# Designing a minibinder against a superoxide dismutase family protein

The target was a superoxide dismutase family protein from Cytophagales.

Target sequence: MKTIRRRIRTNSWLIMGLGMTGLLTSCADHNSVTRAAATVNLVNTSGNSIGTANLTENSSGTVTLDVKVNGLPAGSHGIHFHEVGVADPKASPAFSTSGEHYNPASKKHGISNPQGTHAGDLANLEVDAQGNGRLTTTTDRITLTEGATTLFDANGSSLIIHANTDDQVTDPSGNSGGRIAGGVVVKQ

Starting binder: QSFSMDSSEWREFRQFLREARREFRRQGGRGADDSRAYAEFLNESYEEFREELLRRRRRRSRRRRDDQ

Here is the predicted structure of the unmutated complex.
Amino acid sequence: MKTIRRRIRTNSWLIMGLGMTGLLTSCADHNSVTRAAATVNLVNTSGNSIGTANLTENSSGTVTLDVKVNGLPAGSHGIHFHEVGVADPKASPAFSTSGEHYNPASKKHGISNPQGTHAGDLANLEVDAQGNGRLTTTTDRITLTEGATTLFDANGSSLIIHANTDDQVTDPSGNSGGRIAGGVVVKQ
Amino acid sequence: QSFSMDSSEWREFRQFLREARREFRRQGGRGADDSRAYAEFLNESYEEFREELLRRRRRRSRRRRDDQ
Repeated sequence: MKTIRRRIRTNSWLIMGLGMTGLLTSCADHNSVTRAAATVNLVNTSGNSIGTANLTENSSGTVTLDVKVNGLPAGSHGIHFHEVGVADPKASPAFSTSGEHYNPASKKHGISNPQGTHAGDLANLEVDAQGNGRLTTTTDRITLTEGATTLFDANGSSLIIHANTDDQVTDPSGNSGGRIAGGVVVKQ
Repeated sequence: QSFSMDSSEWREFRQFLREARREFRRQGGRGADDSRAYAEFLNESYEEFREELLRRRRRRSRRRRDDQ
């Protein structure tokens, strides 16, 4: 395969706002200080936008994940970080370009597995009868800053939503089935 | 218009992405920095790789037909 020759496209839309807000941090809680943030724009297998995820890492290294979706089938869905930051809904199978669950420590799948857990494993996303869902959770298994479990290694990372419930114990994916939505994790 | 990769093509793809990161950094990017520019560079690298694989497959198909 040939060496990549493409030039970086510089974006001039980076905004350096002088009206900084958010300096109202309480003196009582140093762990509320955000040291890194990331976002995901989630699309379904048709490429249509179906939501976003926001990630923040506090000064203790705990990451908060906040996922908001619409237009998904009602029910419980497995949701995981995957090892490659390329999320193509048109691949066959859909989103196969994202590779497997992010698992730098070579663990077994599942938050409930005694031999677990993948760094990329998360609680299920619950979607209501109207197709709307929200997941707010924390994890210490991944970081947005440098480290052994960073989401921002050489290949990047993706967030992928699956068709079925993650049973949280069965290798390699908790029987969560096909990939129905996804997006690339982009550091802020 | 679906696109799939076998195991050897998958390994080549992962290597290609590592090379993409090195090139991004050579051009002044911060490597694995998760800025929008890096995410766009990775996606464009994937599209380039995908097109090259499709060209190889077309060449193999024509050559086999010509050899029959």

All structures and rankings here came from computation, and no affinity was measured.

## Candidate 1: S2→H + Y38→R

S2→H + Y38→R ranked worse than the starting design and was dropped. Binder Y38, in helix 2, had hydrogen-bonded to the backbone of target A154, while binder S2 only grazed the target. No reliable pose emerged, so the new contacts were unknown.

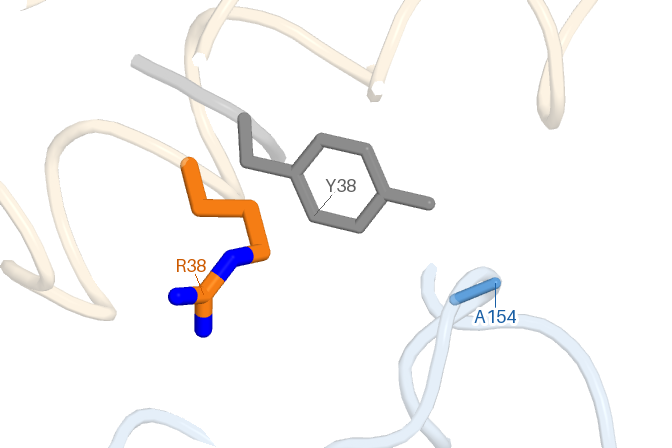
Y38→R near target A154, with the old side chain gray, the new one orange and target residues blue. Here and below, any dashes link polar atoms that lie close in one sampled model; only those that persist from model to model count as bonds in the text.

## Candidate 2: R21→Y + E52→Q

With R21→Y + E52→Q, predicted affinity was far higher, and both changes were carried forward. In helix 1, the tyrosine lay against target A154, as the arginine had; binder position 52 made no lasting contact either way. The binder shifted, bringing its F13, R14 and L17 to target V84, E83 and N155, respectively, while losing contacts with target I4, I8 and the A154 backbone. This new seating may explain the gain, though neither change was tested alone.

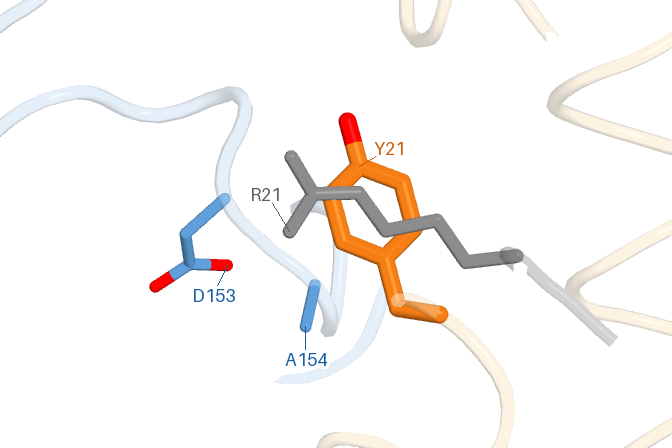
R21→Y beside target D153 and A154.

## Candidate 3: S2→T + N43→M

S2→T + N43→M ranked worse than candidate 2, now the best design so far. The threonine rested on target S92 and the methionine on target V86, where contact had been faint. These closer contacts did not explain the decline.

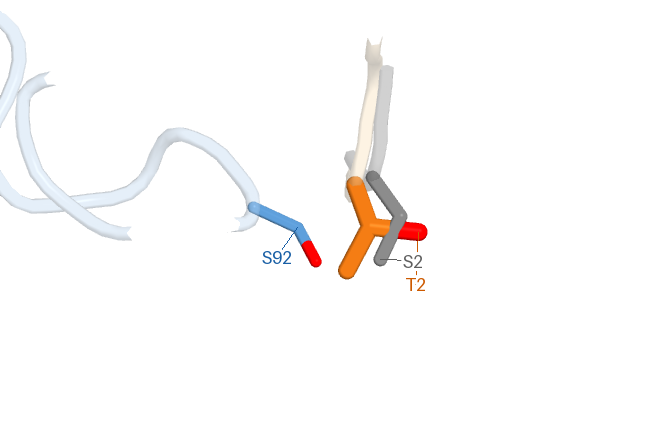
S2→T beside target S92.

## Candidate 4: F13→M + R14→I

Predicted affinity was much lower with F13→M + R14→I. In helix 1, isoleucine reached target V84 but could not replace the arginine's salt bridge to target E83. Methionine gave up the phenylalanine's packing against target V84, and the pose moved. Either loss could have mattered.

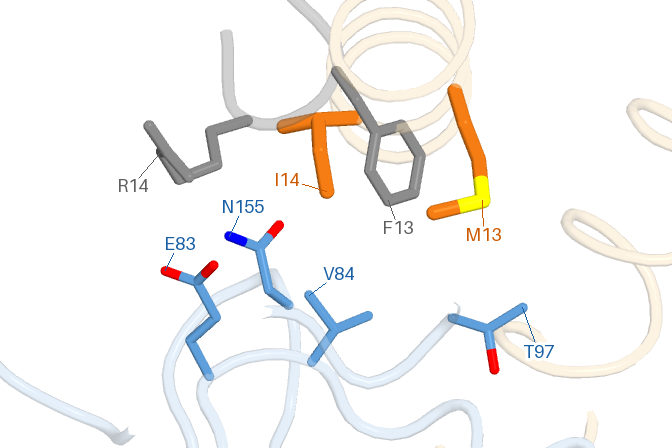
F13→M + R14→I with target E83, V84, T97 and N155.

## Candidate 5: W10→E + S35→P

W10→E + S35→P ranked far worse. Binder W10 had covered target G99, whose lack of a side chain lets a flat ring approach. In the shifted pose, the glutamate sat near target E83 and E100, suggesting charge repulsion. The proline met target V186, but its effect could not be separated.

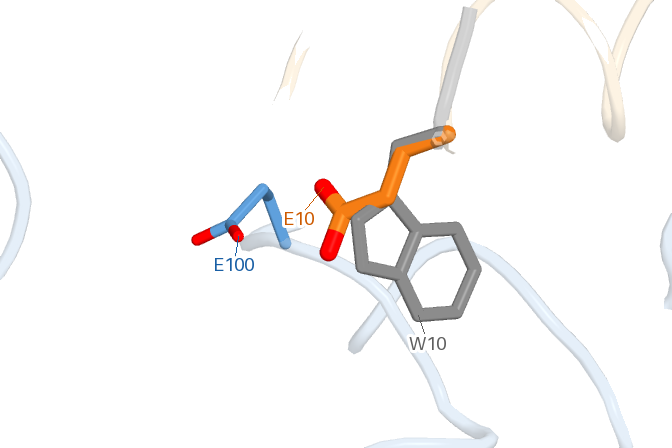
W10→E near target E100, with the old binder overlaid on the new pose.

## Candidate 6: S2→V + D33→Y

S2→V + D33→Y lowered predicted affinity sharply. Valine contacted target S92, and tyrosine hydrogen-bonded to the backbone of target T145 and E146. However, the binder loop between the helices lost both its D33 salt bridge and its A32 contact with target K187. The new contacts apparently did not compensate.

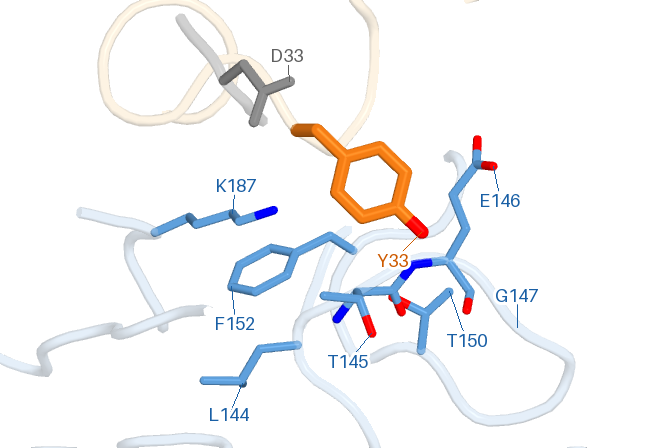
D33→Y among target residues including T145, E146 and K187.

## Candidate 7: F3→A + A32→G

The pair F3→A + A32→G ranked much worse and gave no dependable pose. Binder F3 had only brushed the target, whereas binder A32 had nestled against target F152 and K187. Glycine removed that methyl group and may have loosened the loop.

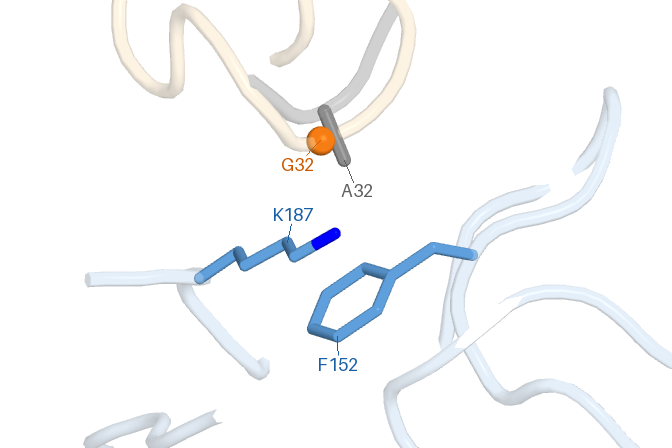
A32→G, placed on the earlier pose, with target F152 and K187.

## Candidate 8: Y21→N + Y46→Q

For Y21→N + Y46→Q, predicted affinity was far lower. The tyrosines had leaned on target A154 and T97, respectively. Smaller polar amides probably could not replace those rings, although the new pose was too uncertain to tell.

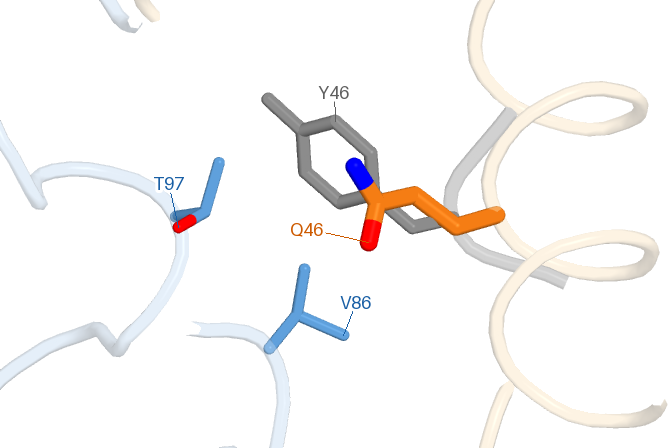
Y46→Q, placed on the earlier pose, with target V86 and T97.

## Candidate 9: A32→P + N43→Y

A32→P + N43→Y ranked far worse than candidate 2. Proline kept the alanine's contact with target F152 but not K187, and the tyrosine in helix 2 found no stable partner. Proline's restricted backbone may have suited this loop poorly.

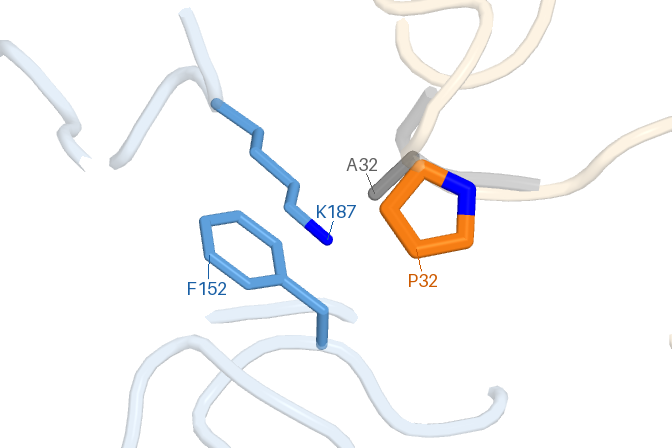
A32→P beside target F152 and K187.

## Candidate 10: Q1→R + F3→Y

Predicted affinity was lower after Q1→R + F3→Y. In the binder's N-terminal loop, position 1 still had no steady partner, and the ring at position 3 still only skimmed target S92. The contacts offered no clear cause.

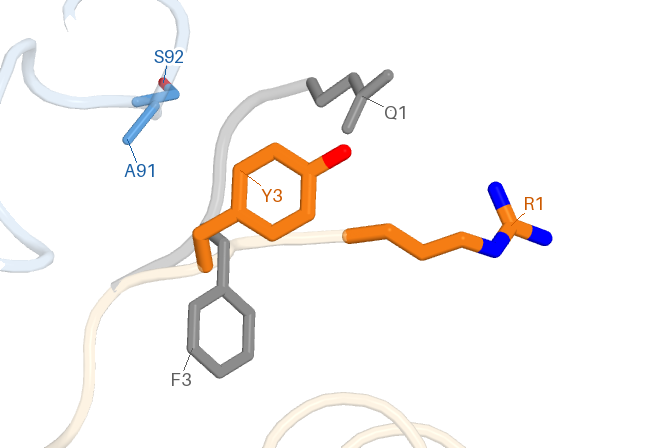
Q1→R + F3→Y near target A91 and S92, with the old binder overlaid on the new pose.

## Candidate 11: D33→E + Y46→E

D33→E + Y46→E ranked much worse, with no trustworthy pose. The first change kept the charge that had paired with target K187 but lengthened its reach. The second replaced a ring lying on target T97 with a carboxylate, which is costly to shield from water. Either might have hurt.

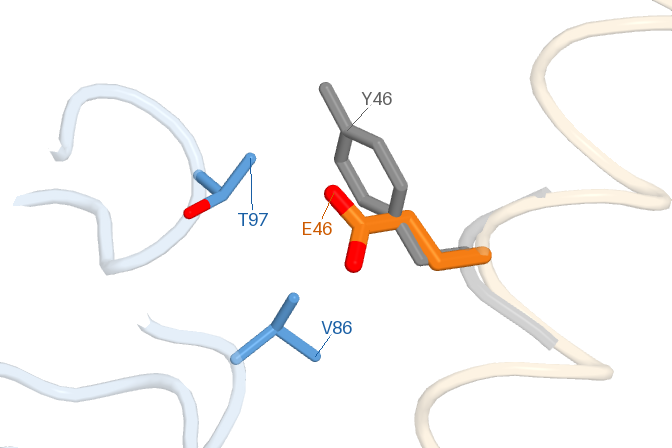
Y46→E, placed on the earlier pose, with target V86 and T97.

## Candidate 12: D33→E + N43→P

With D33→E + N43→P, predicted affinity was far lower and the pose again uncertain. Binder N43 had hardly contacted target V86, but proline lacks a backbone NH and could have disrupted helix 2. Sharing D33→E with candidate 11 made that change suspect without isolating it.

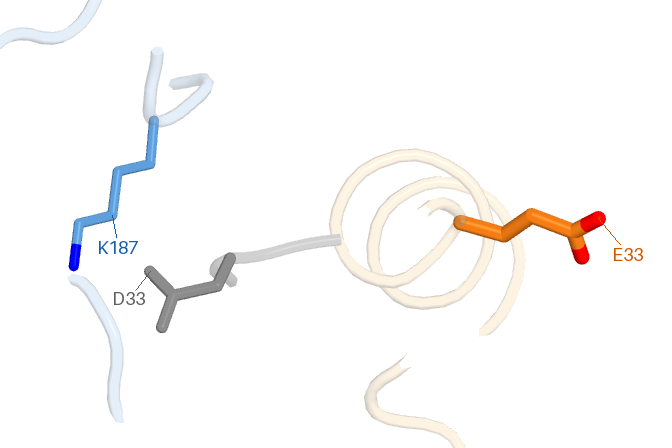
D33→E, placed on the earlier pose, with target K187.

## Candidate 13: A32→D + L42→M

A32→D + L42→M ranked far worse. The aspartate lay near target E146, probably repelling it, and the shifted binder lost its salt bridge to target K187. In helix 2, methionine retained the leucine's contact with target N155 but not G85.

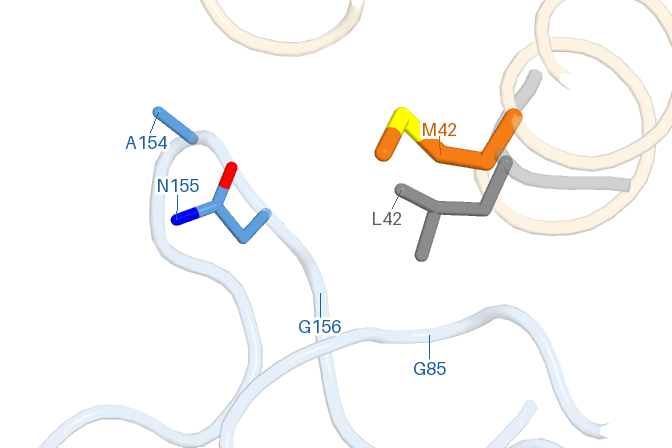
L42→M near target G85 and N155, with the old binder overlaid on the new pose.

## Candidate 14: A32→S + S35→V

A32→S + S35→V gave much lower predicted affinity, leaving candidate 2 the best design so far. Serine held target F152 but lost target K187, which the valine now contacted. Binder Y38 and L42 also lost their packing against target G156 and G85, perhaps reflecting a poorer fit of helix 2.

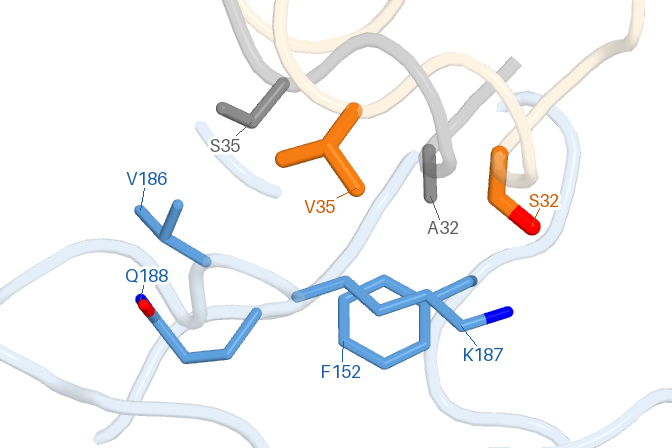
A32→S + S35→V with target F152, V186, K187 and Q188.

## Candidate 15: S4→T + S35→P

S4→T + S35→P ranked better, and both changes were kept. Threonine reached target P93, where the serine had made no steady contact, and proline turned a glancing contact with target V186 into packing. Both added nonpolar surface, and proline is often tolerated near the start of a helix. Either could have helped, although S35→P had also appeared in candidate 5, which ranked far worse.

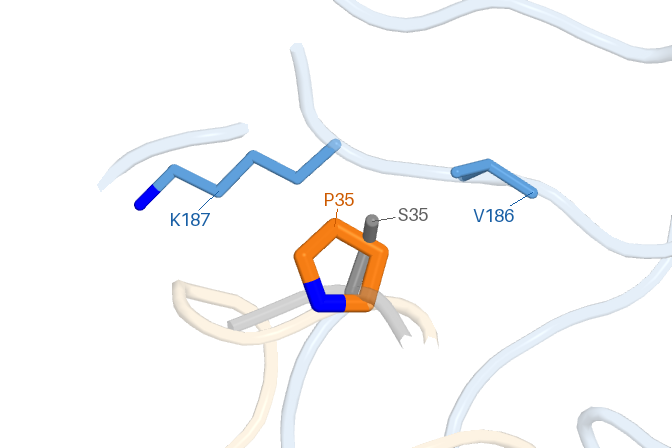
S35→P beside target V186 and K187.

## Candidate 16: Y21→G + Y38→F

Y21→G + Y38→F ranked far worse than candidate 15, now the best design so far. Glycine lost the contact with target A154 and may have destabilized helix 1. Binder Y38 had lain against target F152 and G156 and hydrogen-bonded to the target backbone at D153 and G156. Phenylalanine, lacking the hydroxyl, settled on target A154 in an altered pose.

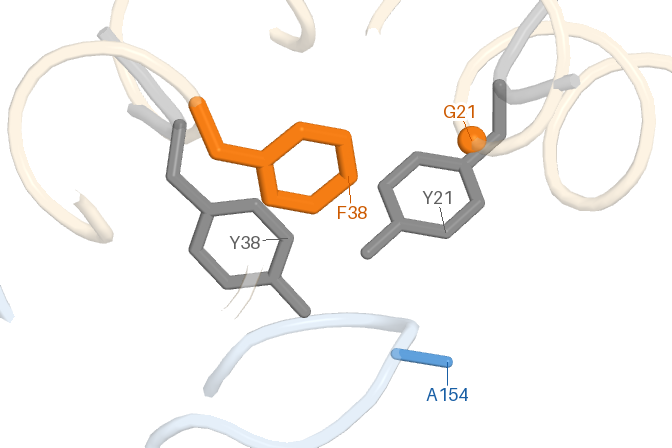
Y21→G + Y38→F near target A154, with the old binder overlaid on the new pose.

## Candidate 17: Q1→N + P35→V

Predicted affinity was much lower with Q1→N + P35→V. Asparagine scarcely reached target K90, while valine kept the contact with target V186 and added K187. Binder S2 lost a hydrogen bond to the backbone of target S92. That loss, or the loss of proline's rigidity, may have contributed.

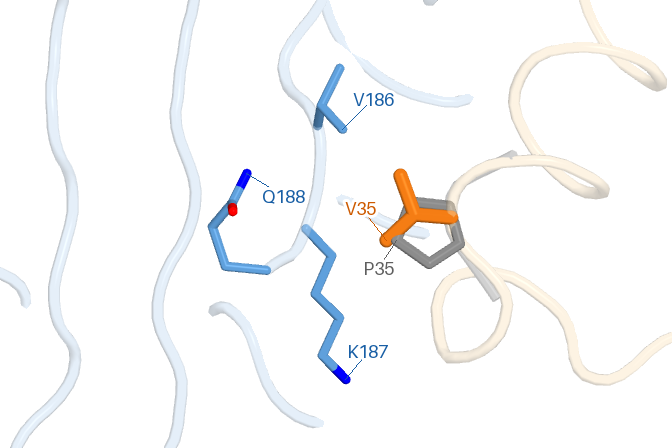
P35→V near target V186, K187 and Q188, with the old binder overlaid on the new pose.

## Candidate 18: R14→H + Y38→M

R14→H + Y38→M ranked much worse. Histidine, usually neutral, traded the salt bridge with target E83 for a hydrogen bond to target N155. Methionine touched target A154 but lacked the tyrosine's hydrogen bonds to the target backbone. Both losses plausibly counted.

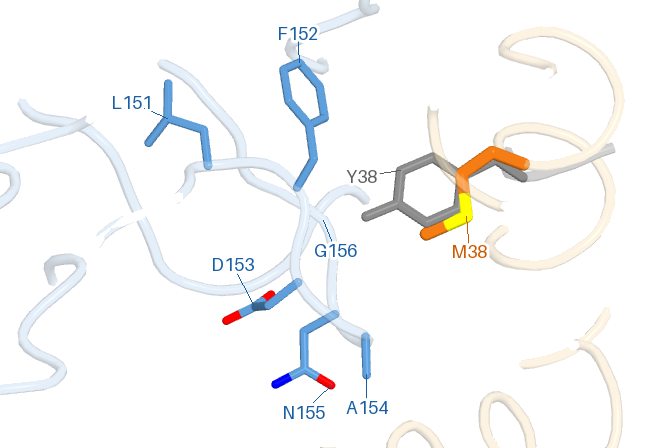
Y38→M beside the target loop from L151 to G156.

## The final design and what the target wants

Candidate 15 was best overall, carrying R21→Y + E52→Q + S4→T + S35→P. It ranked far better than the start, with a confidently predicted interface.

Final binder: QSFTMDSSEWREFRQFLREAYREFRRQGGRGADDPRAYAEFLNESYEEFREQLLRRRRRRSRRRRDDQ

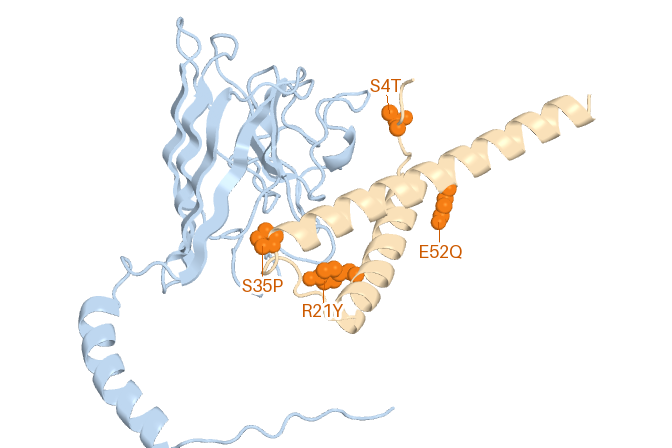
The final complex, with the target pale blue, the binder pale orange and side chains differing from the start as orange spheres.

Because changes came in pairs, preferences at single positions remained inferences. On this site, made mostly of loops, the predictions favored two salt bridges: binder R14 with target E83, and binder D33 with target K187. They also favored tyrosine at binder position 38, offering a ring for target F152 and a hydroxyl for the nearby backbone.

The favored packing placed aromatic binder residues W10, F13, Y21 and Y46 against target G99, V84, A154 and T97, respectively, with binder L17 and L42 against target N155. Compact side chains suited the remaining spots: binder T4 by target P93, binder A32 by target F152 and K187, and binder P35 by target V186.

The predictions disfavored designs that put acids near target E83, E100 or E146, replaced binder A32, or placed glycine or proline in mid-helix. They consistently favored keeping the salt bridges and aromatic contacts over trading them for new contacts elsewhere.